Editing a minibinder against a surfactant protein D-like target

A lysine stands out from an exposed strand of the target, the pulmonary surfactant-associated protein D-like protein of Gigantopelta aegis, and the starting design, an 87-residue minibinder, lays a strand of its own alongside. All structures and outcomes here come from computation, with nothing measured at the bench.

Target: MRLNRSNLCIKLFVKRKSLDDARRSCSQTSARLVVLDTEEKNTDVGEYIKGTKDTATYLIGLTDVKEEGRFVWENGKDVVFSNWYNSQPDDNTGKNCVVFFPTTYQWYNYPCTDQKYICEKRF

Starting design: DELSLQEIVEKLAEEGKKLGIKAEVDGLWIDSEKKIYTLDAIFTDKDGNSAFVSVSMKSKKLSENILFYPKLAALKKFKKGEIEKNQ

The predicted pose of the binder on its target:
């Protein structure tokens, strides 16, 4: 992608980790699981992953672990912009994490099992 | 042809195996403002000594090939003992 509209500093981790381990991994570099709170940022992250030709899903910084059904970003904010696939999120207490599909740039709620993940830094 | 990130993971592991080194890609940093791309890897020798090695390239366009060959050069330096091991 020649032009990028968001200022991003992200790391795509290829080793799979649970939510808790992924959070710890991001914190080791003063980062957090990525917050995709604008359409522009969501698209830009998707374009970067697409450029790597990776089609695997990636864990992002959106969970309802604190209150079932209420998804909150790692920065503490509720969802305003969303790019859920179809009728997601479904109402399932076992799916408290959110994965990003780099082929469609859409979100699925998903179990917090081991996934590739994205950390972001702020400057 | 451009290598995918997964192909880089696999090729680096295979090149490491030829040298008796476990070479594991950790991940890819993307700094969109500075156009800097950093491939992180962990190299582990046969004795279990390891190093976390970052290779960065500035480029207008992400190209996995521009990261693979510098990482391969770093792998060869690790084999020669030219990179400090931190375990």
């Amino acid at each position: 992608m020649r032009l990028n509209r968001s200022n991003l500093c992200i790391k795509l981790f290829v080793k799979r980790k649970s939510l808790d381990d992924a959070r710890r991994s991001c914190s080791q570099t003063s980062a957090r699981l990525v917050v995709l709170d604008t359409e522009e940022k969501n698209t830009d992250v998707g374009e970067y992953i697409k450029g790597t030709k990776d089609t695997a899903t990636y864990l992002i910084g959106l969970t309802d672990v604190k209150e079932e059904g209420r998804f909150v970003w790692e920065n503490g904010k509720d969802v305003v912009f969303s790019n859920w696939y179809n009728s997601q999120p479904d109402d399932n207490t076992g799916k408290n994490c959110v994965v990003f599909f780099p082929t469609t740039y859409q979100w699925y709620n998903y179990p917090c099992t081991d996934q590739k993940y994205i950390c972001e830094k702020r400057f | 042809d451009e290598l995918s990130l997964q192909e880089i993971v696999e090729k680096l592991a295979e090149e490491g195996k030829k040298l008796g080194i476990k070479a594991e890609v950790d991940g890819l940093w993307i700094d969109s403002e500075k156009k800097i791309y950093t491939l992180d890897a962990i190299f582990t020798d046969k004795d279990g000594n390891s190093a976390f090695v970052s290779v960065s390239m500035k480029s207008k366009k992400l190209s996995e090939n521009i990261l693979f060959y510098p990482k391969l050069a770093a792998l060869k330096k690790f084999k020669k003992g030219e990179i400090e091991k931190n375990q």

That lysine is the target's K11, and it forms salt bridges with the binder's D26 and D40. The binder's D26, L28, I30 and S32 make backbone hydrogen bonds to the target's V14, L12, I10 and L8, respectively, while its first helix rests against the target's V14 and T52. Each trial edits the binder and is compared with the incumbent, the best design so far.

Trial 1. E2->P/D26->V/L62->I. E2 makes a backbone hydrogen bond to target K53, D26 pairs with target K11 and leans on F13, and L62 grazes the target helix around T52. The modelled interface deteriorates sharply. P2 touches K53 without the bond, and I62 settles against target G51 and T52. V26 keeps the backbone pairing but has no charge to offer K11, which is a plausible cause.

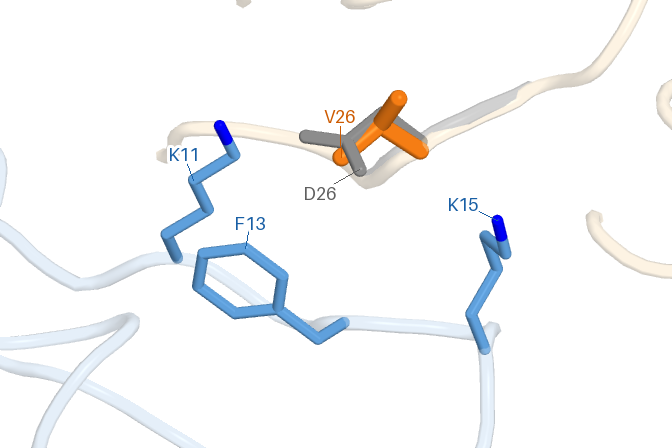
D26->V near target K11, F13 and K15, with the old side chain gray, the new one orange and target residues blue. In every panel, a dashed line is a polar contact in that particular model; only those that persist from model to model count as bonds in the text.

Trial 2. S32->Q/K35->Y/F52->E. S32, just past the first strand, hydrogen-bonds to the backbone of target S6 and L8 and touches Y48. K35 has no steady partner, and the binder's F52 brushes target K11. The variant ranks far worse. Q32 bonds to Y48 but abandons S6 and L8, while Y35 and E52 make no lasting contact. Glutamine is probably too long for the serine's niche, though a charge at 52 could also unsettle the fold.

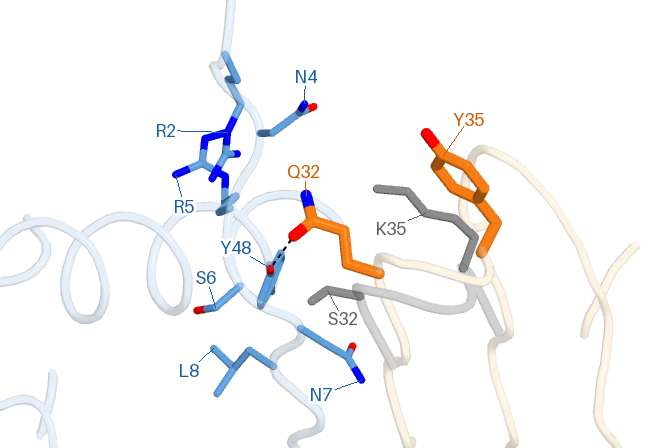
S32->Q/K35->Y, with target residues including S6, N7, L8 and Y48.

Trial 3. L28->A/D40->N/F52->L. L28 pairs its backbone with target L12, while D40 forms a salt bridge to target K11 and F52 skims that lysine. The modelled interaction gets much weaker. The binder can no longer be placed reliably, so there are no new contacts to read. Neutralizing D40 and shrinking the hydrophobic side chains are both credible causes.

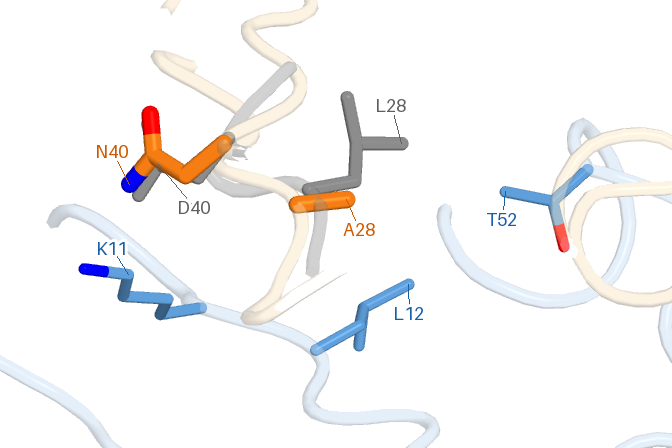
L28->A/D40->N beside target K11, L12 and T52.

Trial 4. D26->N/D31->P/Y37->F. D26 holds target K11, D31 lightly touches target L8 and C9, and Y37, on the second strand, just reaches target Y48. This design ranks far below the incumbent, and its position on the target is uncertain. Asparagine keeps aspartate's shape without its charge, and proline may distort the end of the pairing strand.

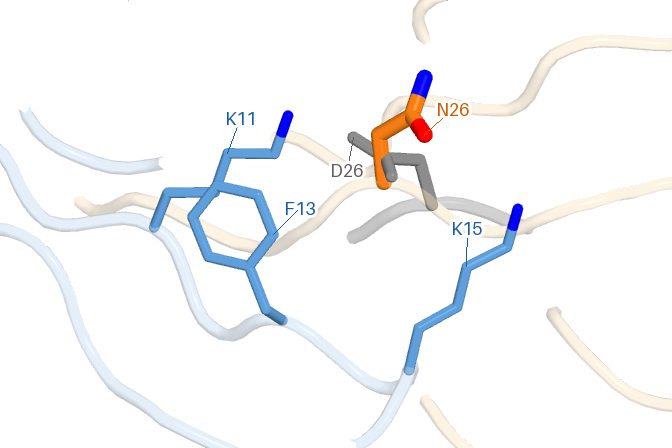
D26->N near target K11, F13 and K15, with the variant laid onto the earlier design's pose.

Trial 5. P70->K/Q87->N. Neither P70, in the second helix, nor the terminal Q87 has a steady contact with the target. The modelled interface improves, and both edits are carried forward in a new incumbent. The new residues also stay clear of the target, although the binder's D31 now rests on target C9. The contacts hardly explain the gain; replacing a proline may simply steady the helix.

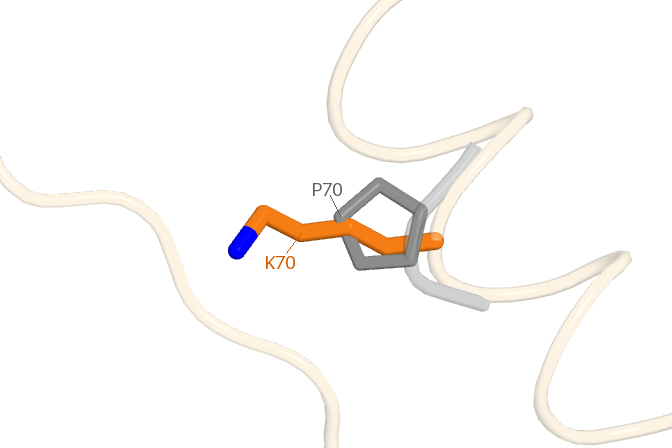
P70->K, with no target residue close enough to be drawn.

Trial 6. E24->D/G27->P/L62->I. E24 forms a salt bridge with target K15, G27 lies close to target K11, L12 and F13, and L62 now touches target T52. The modelled interface deteriorates badly, leaving no dependable pose. G27->P is my first suspect, since proline's ring restricts the backbone in the middle of the pairing strand, but it is not tested alone.

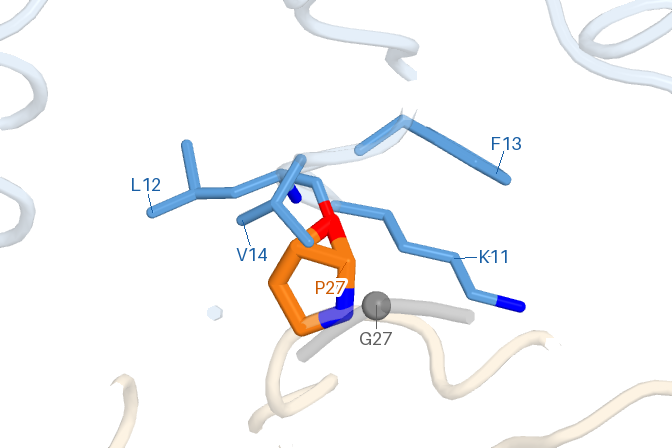
G27->P opposite target K11, L12, F13 and V14.

Trial 7. L28->P/E33->D/D40->H. L28 bonds to the backbone of target L12, E33 lies against target N7, and D40 pairs with target K11. The variant ranks far worse, with no trustworthy docking arrangement. Proline lacks the amide hydrogen used in strand pairing, and histidine removes a negative charge beside K11. Either could suffice.

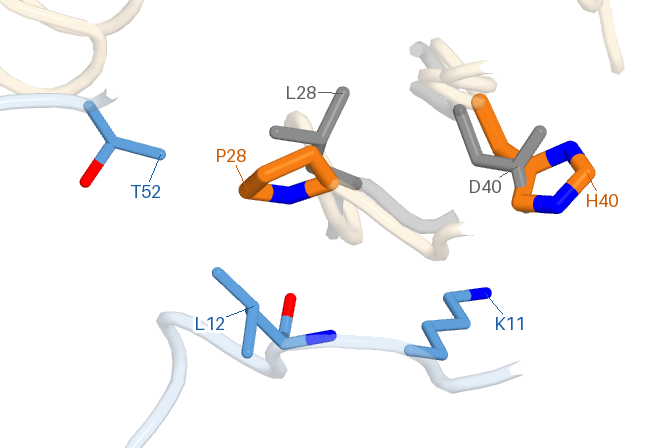
L28->P/D40->H near target K11, L12 and T52, with the variant laid onto the earlier design's pose.

Trial 8. V25->W/D31->V/Y37->W. V25 touches target V14, D31 touches target C9, and Y37 sits at the fringe of target Y48. The modelled interaction becomes far weaker, and the binder's placement is unresolved. The tryptophans may need more room than these positions offer, though the loss of aspartate at 31 could contribute.

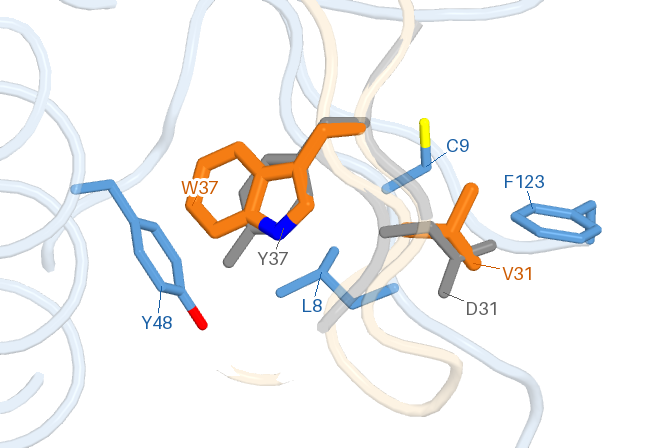
D31->V/Y37->W among target L8, C9, Y48 and F123.

Trial 9. D26->A/Y37->F. D26 engages target K11 and F13, whereas Y37 only brushes target Y48. The design ranks much worse and finds no convincing pose. Valine, asparagine and now alanine at 26 all accompany large losses, which points to the missing carboxylate. Still, Y37->F is also present in trial 4, so its hydroxyl may matter too.

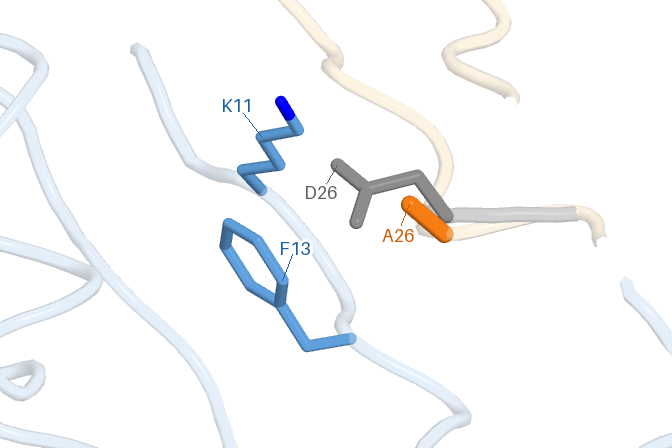
D26->A beside target K11 and F13.

Trial 10. D31->S/E33->P. These residues flank S32, with D31 against target C9 and E33 against target N7. The modelled interface deteriorates steeply. Both replacements only skim the target. S32 gains a hydrogen bond to target Y48 but loses one to the L8 backbone, I30 slips off target I10, and Q6 loses a hydrogen bond to target K116. The loop's shape seems to matter to its neighbours as well.

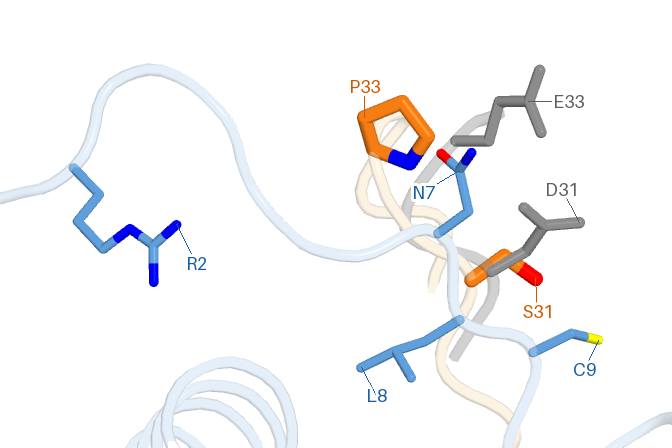
D31->S/E33->P near target R2, N7, L8 and C9.

Trial 11. D26->E/E64->M/K71->I. D26 pairs with target K11, E64 in the second helix touches target T52, and K71 has no steady partner. The modelled interaction gets stronger, and this variant becomes the incumbent with all its edits. E26 retains the salt bridge, the F13 contact and the backbone bond to target V14, and also lies along K11. M64 takes over the T52 contact, L62 lets go of it, and I71 stays off the target. Glutamate's extra reach may suit the lysine, but credit cannot be divided among the edits.

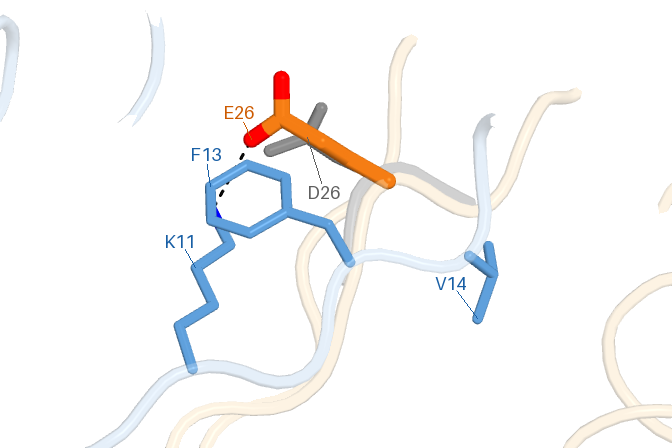
D26->E with target K11, F13 and V14.

Trial 12. L28->E/E33->L/L62->N. L28 pairs with target L12, E33 meets target N7, and L62 grazes target G51 and T52. The result ranks far worse. E28 keeps the backbone bond and adds a hydrogen bond to target Y48, L33 makes only glancing contacts, and N62 makes none that last. E2 and L5 lose their bonds to target K53 and T52. A carboxylate beside the hydrophobic L12 is probably costly, despite its new bond.

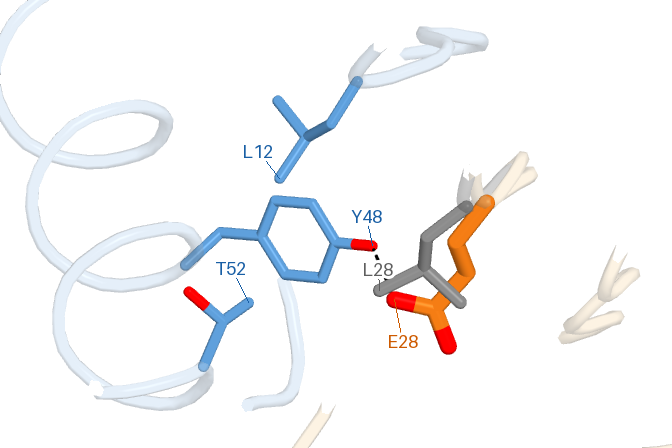
L28->E among target L12, Y48 and T52.

Trial 13. I21->V/L28->I. I21 is in a loop with no steady target contact, and L28 is backbone-bonded to target L12. The ranking is essentially unchanged, so the incumbent stays. V21 remains off the target, I28 keeps the bond and also nestles against L12, and Q6 loses its bond to target K116. Isoleucine presumably fits because it matches leucine in size and hydrophobicity.

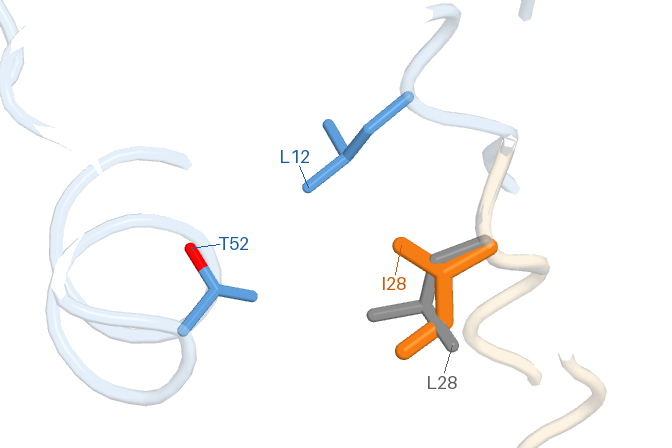
L28->I beside target L12 and T52.

Trial 14. E2->D/I66->P. E2 makes its backbone bond to target K53, and I66, in the second helix, has no regular partner. The modelled interface holds about level, and neither edit is kept. D2 makes the same bond, as expected of a backbone contact, and P66 stays off the target. D31 leaves target C9 at no evident cost.

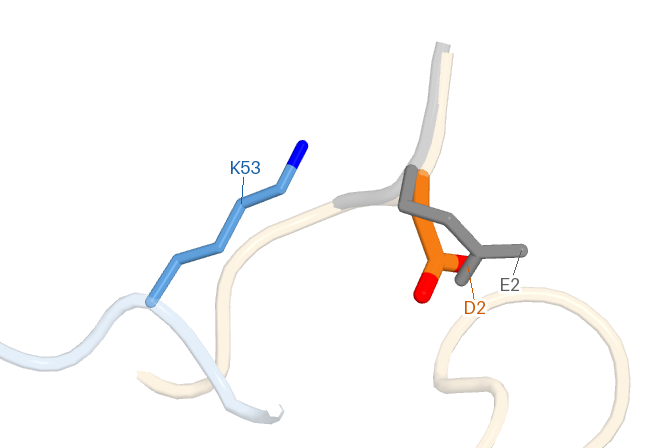
E2->D next to target K53.

Trial 15. S4->H/W29->F. S4 touches target K53, while W29 spreads across target C9, I10, K11, T29 and K121. The variant ranks about the same and is not adopted. H4 still meets K53, though E2 loses its bond there. F29 covers C9, I10 and K11 but falls short of T29 and K121, suggesting that a smaller aromatic ring supplies the useful part of the packing.

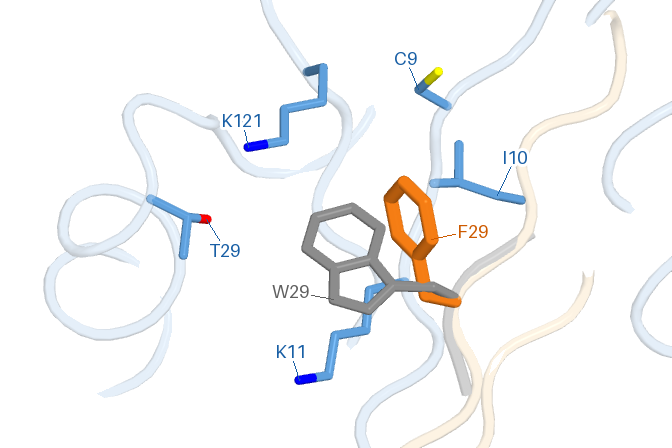
W29->F against target C9, I10, K11, T29 and K121.

Trial 16. I8->L/I71->A/E84->K. None of these binder residues steadily touches the target. The modelled interaction is about as strong as before, and the incumbent stands. The replacements stay off the interface too, while D31 and M64 lose contact with target C9 and T52. This hints that isoleucine at 71 is not essential to the gain in trial 11.

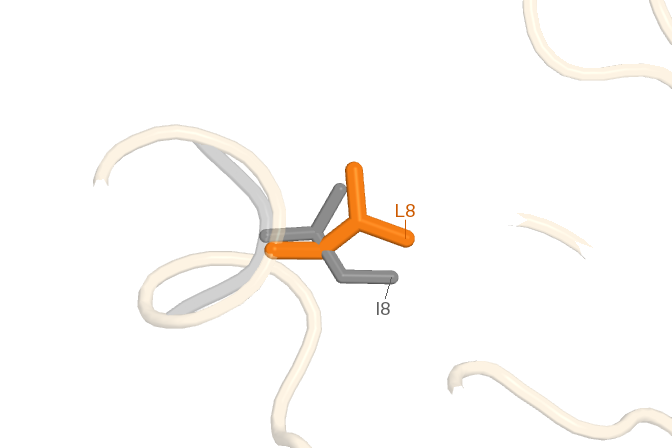
I8->L, with no target residue near enough to appear.

Trial 17. V9->A/L28->Y/I30->V. V9, in the first helix, touches target V14, L28 pairs with target L12, and I30 packs among target I10, L12 and Y48. The modelled interface deteriorates greatly. A9 loses V14, and V30 keeps its backbone bond but packs only against Y48. Y28 reaches L12 and target T52, while E26, W29 and E33 each shed packing. Trimming the aliphatic side chains probably leaves gaps that a bulky tyrosine cannot fill.

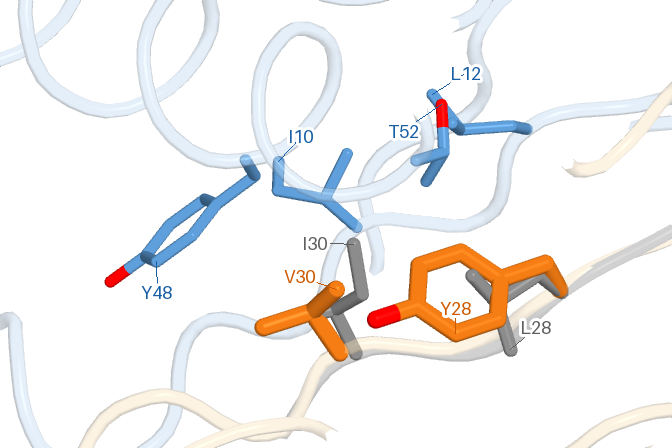
I30->V/L28->Y near target I10, L12, Y48 and T52.

Trial 18. E2->M/L3->I/S32->I. E2 bonds to target K53, L3 brushes target T52, and S32 hydrogen-bonds to the backbone of target S6 and L8. The design ranks worse. M2 keeps its bond and adds packing on K53, and I3 drifts off the target. I32 retains the backbone pairing with L8 and touches Y48, but the serine's side-chain bonds are gone, and I30 leaves target L12. As in trial 2, the small hydroxyl side chain is probably missed.

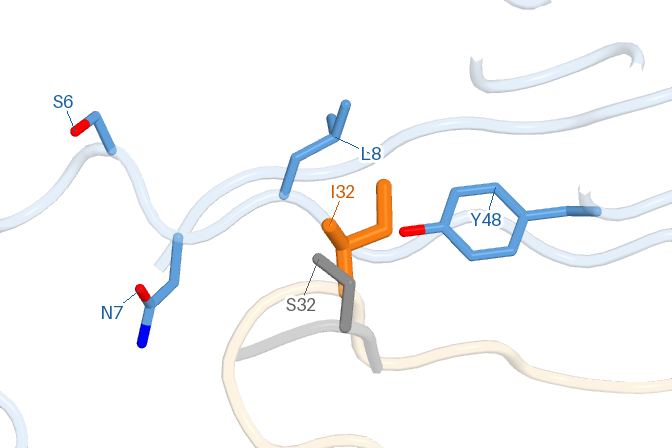
S32->I with target S6, N7, L8 and Y48.

Trial 19. E33->D/Y37->R. E33 rests on target N7, and in this incumbent Y37 sits against target Y48. The modelled interaction gets weaker. D33 still touches N7 and L62 regains target T52, but R37 only grazes Y48. The lost aromatic contact is the likelier cause, although phenylalanine and tryptophan here also appear in poorer variants, so a ring alone may not be enough.

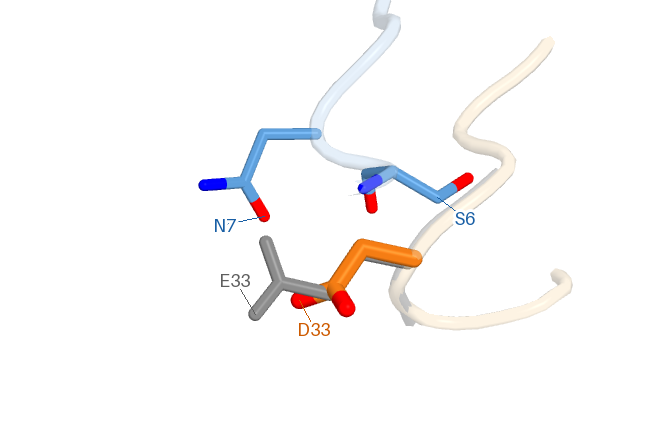
E33->D beside target S6 and N7.

The best design overall is that of trial 11, carrying D26->E/E64->M/P70->K/K71->I/Q87->N. It ranks far better than the start, and its interface is predicted with confidence.

Final design: DELSLQEIVEKLAEEGKKLGIKAEVEGLWIDSEKKIYTLDAIFTDKDGNSAFVSVSMKSKKLSMNILFYKILAALKKFKKGEIEKNN

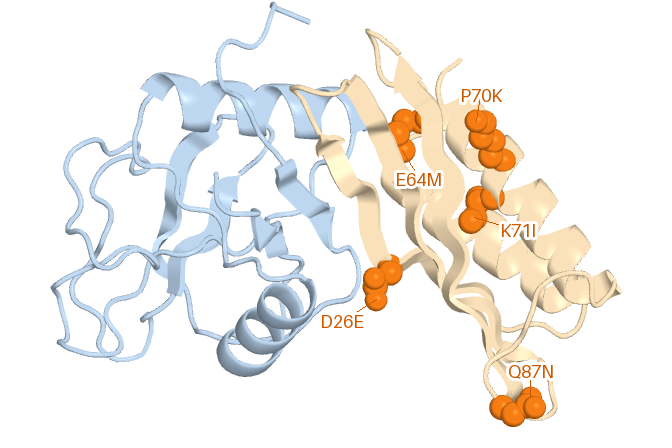
The whole final complex, with the target pale blue, the binder pale orange and the side chains that differ from the start as orange spheres.

The predictions favor a binder that pairs an unbroken strand with the target's I10 to V14 and offers carboxylates to target K11 from binder positions 26 and 40, with glutamate at 26 in the best design. They favor a medium aliphatic residue at 28, leucine or isoleucine, and isoleucine at 30 against target I10, L12 and Y48. Position 29 accepts tryptophan or phenylalanine over target C9 to K11. Serine at 32 suits the backbone of target S6 and L8, while tyrosine at 37 and valine at 9 cover target Y48 and V14.

Since every trial combines edits, these preferences are inferences. The predictions argue against neutralizing 26 or 40, enlarging 32, putting a charged, tiny or bulky side chain at 28, and placing proline in the pairing strand or the loop just after it.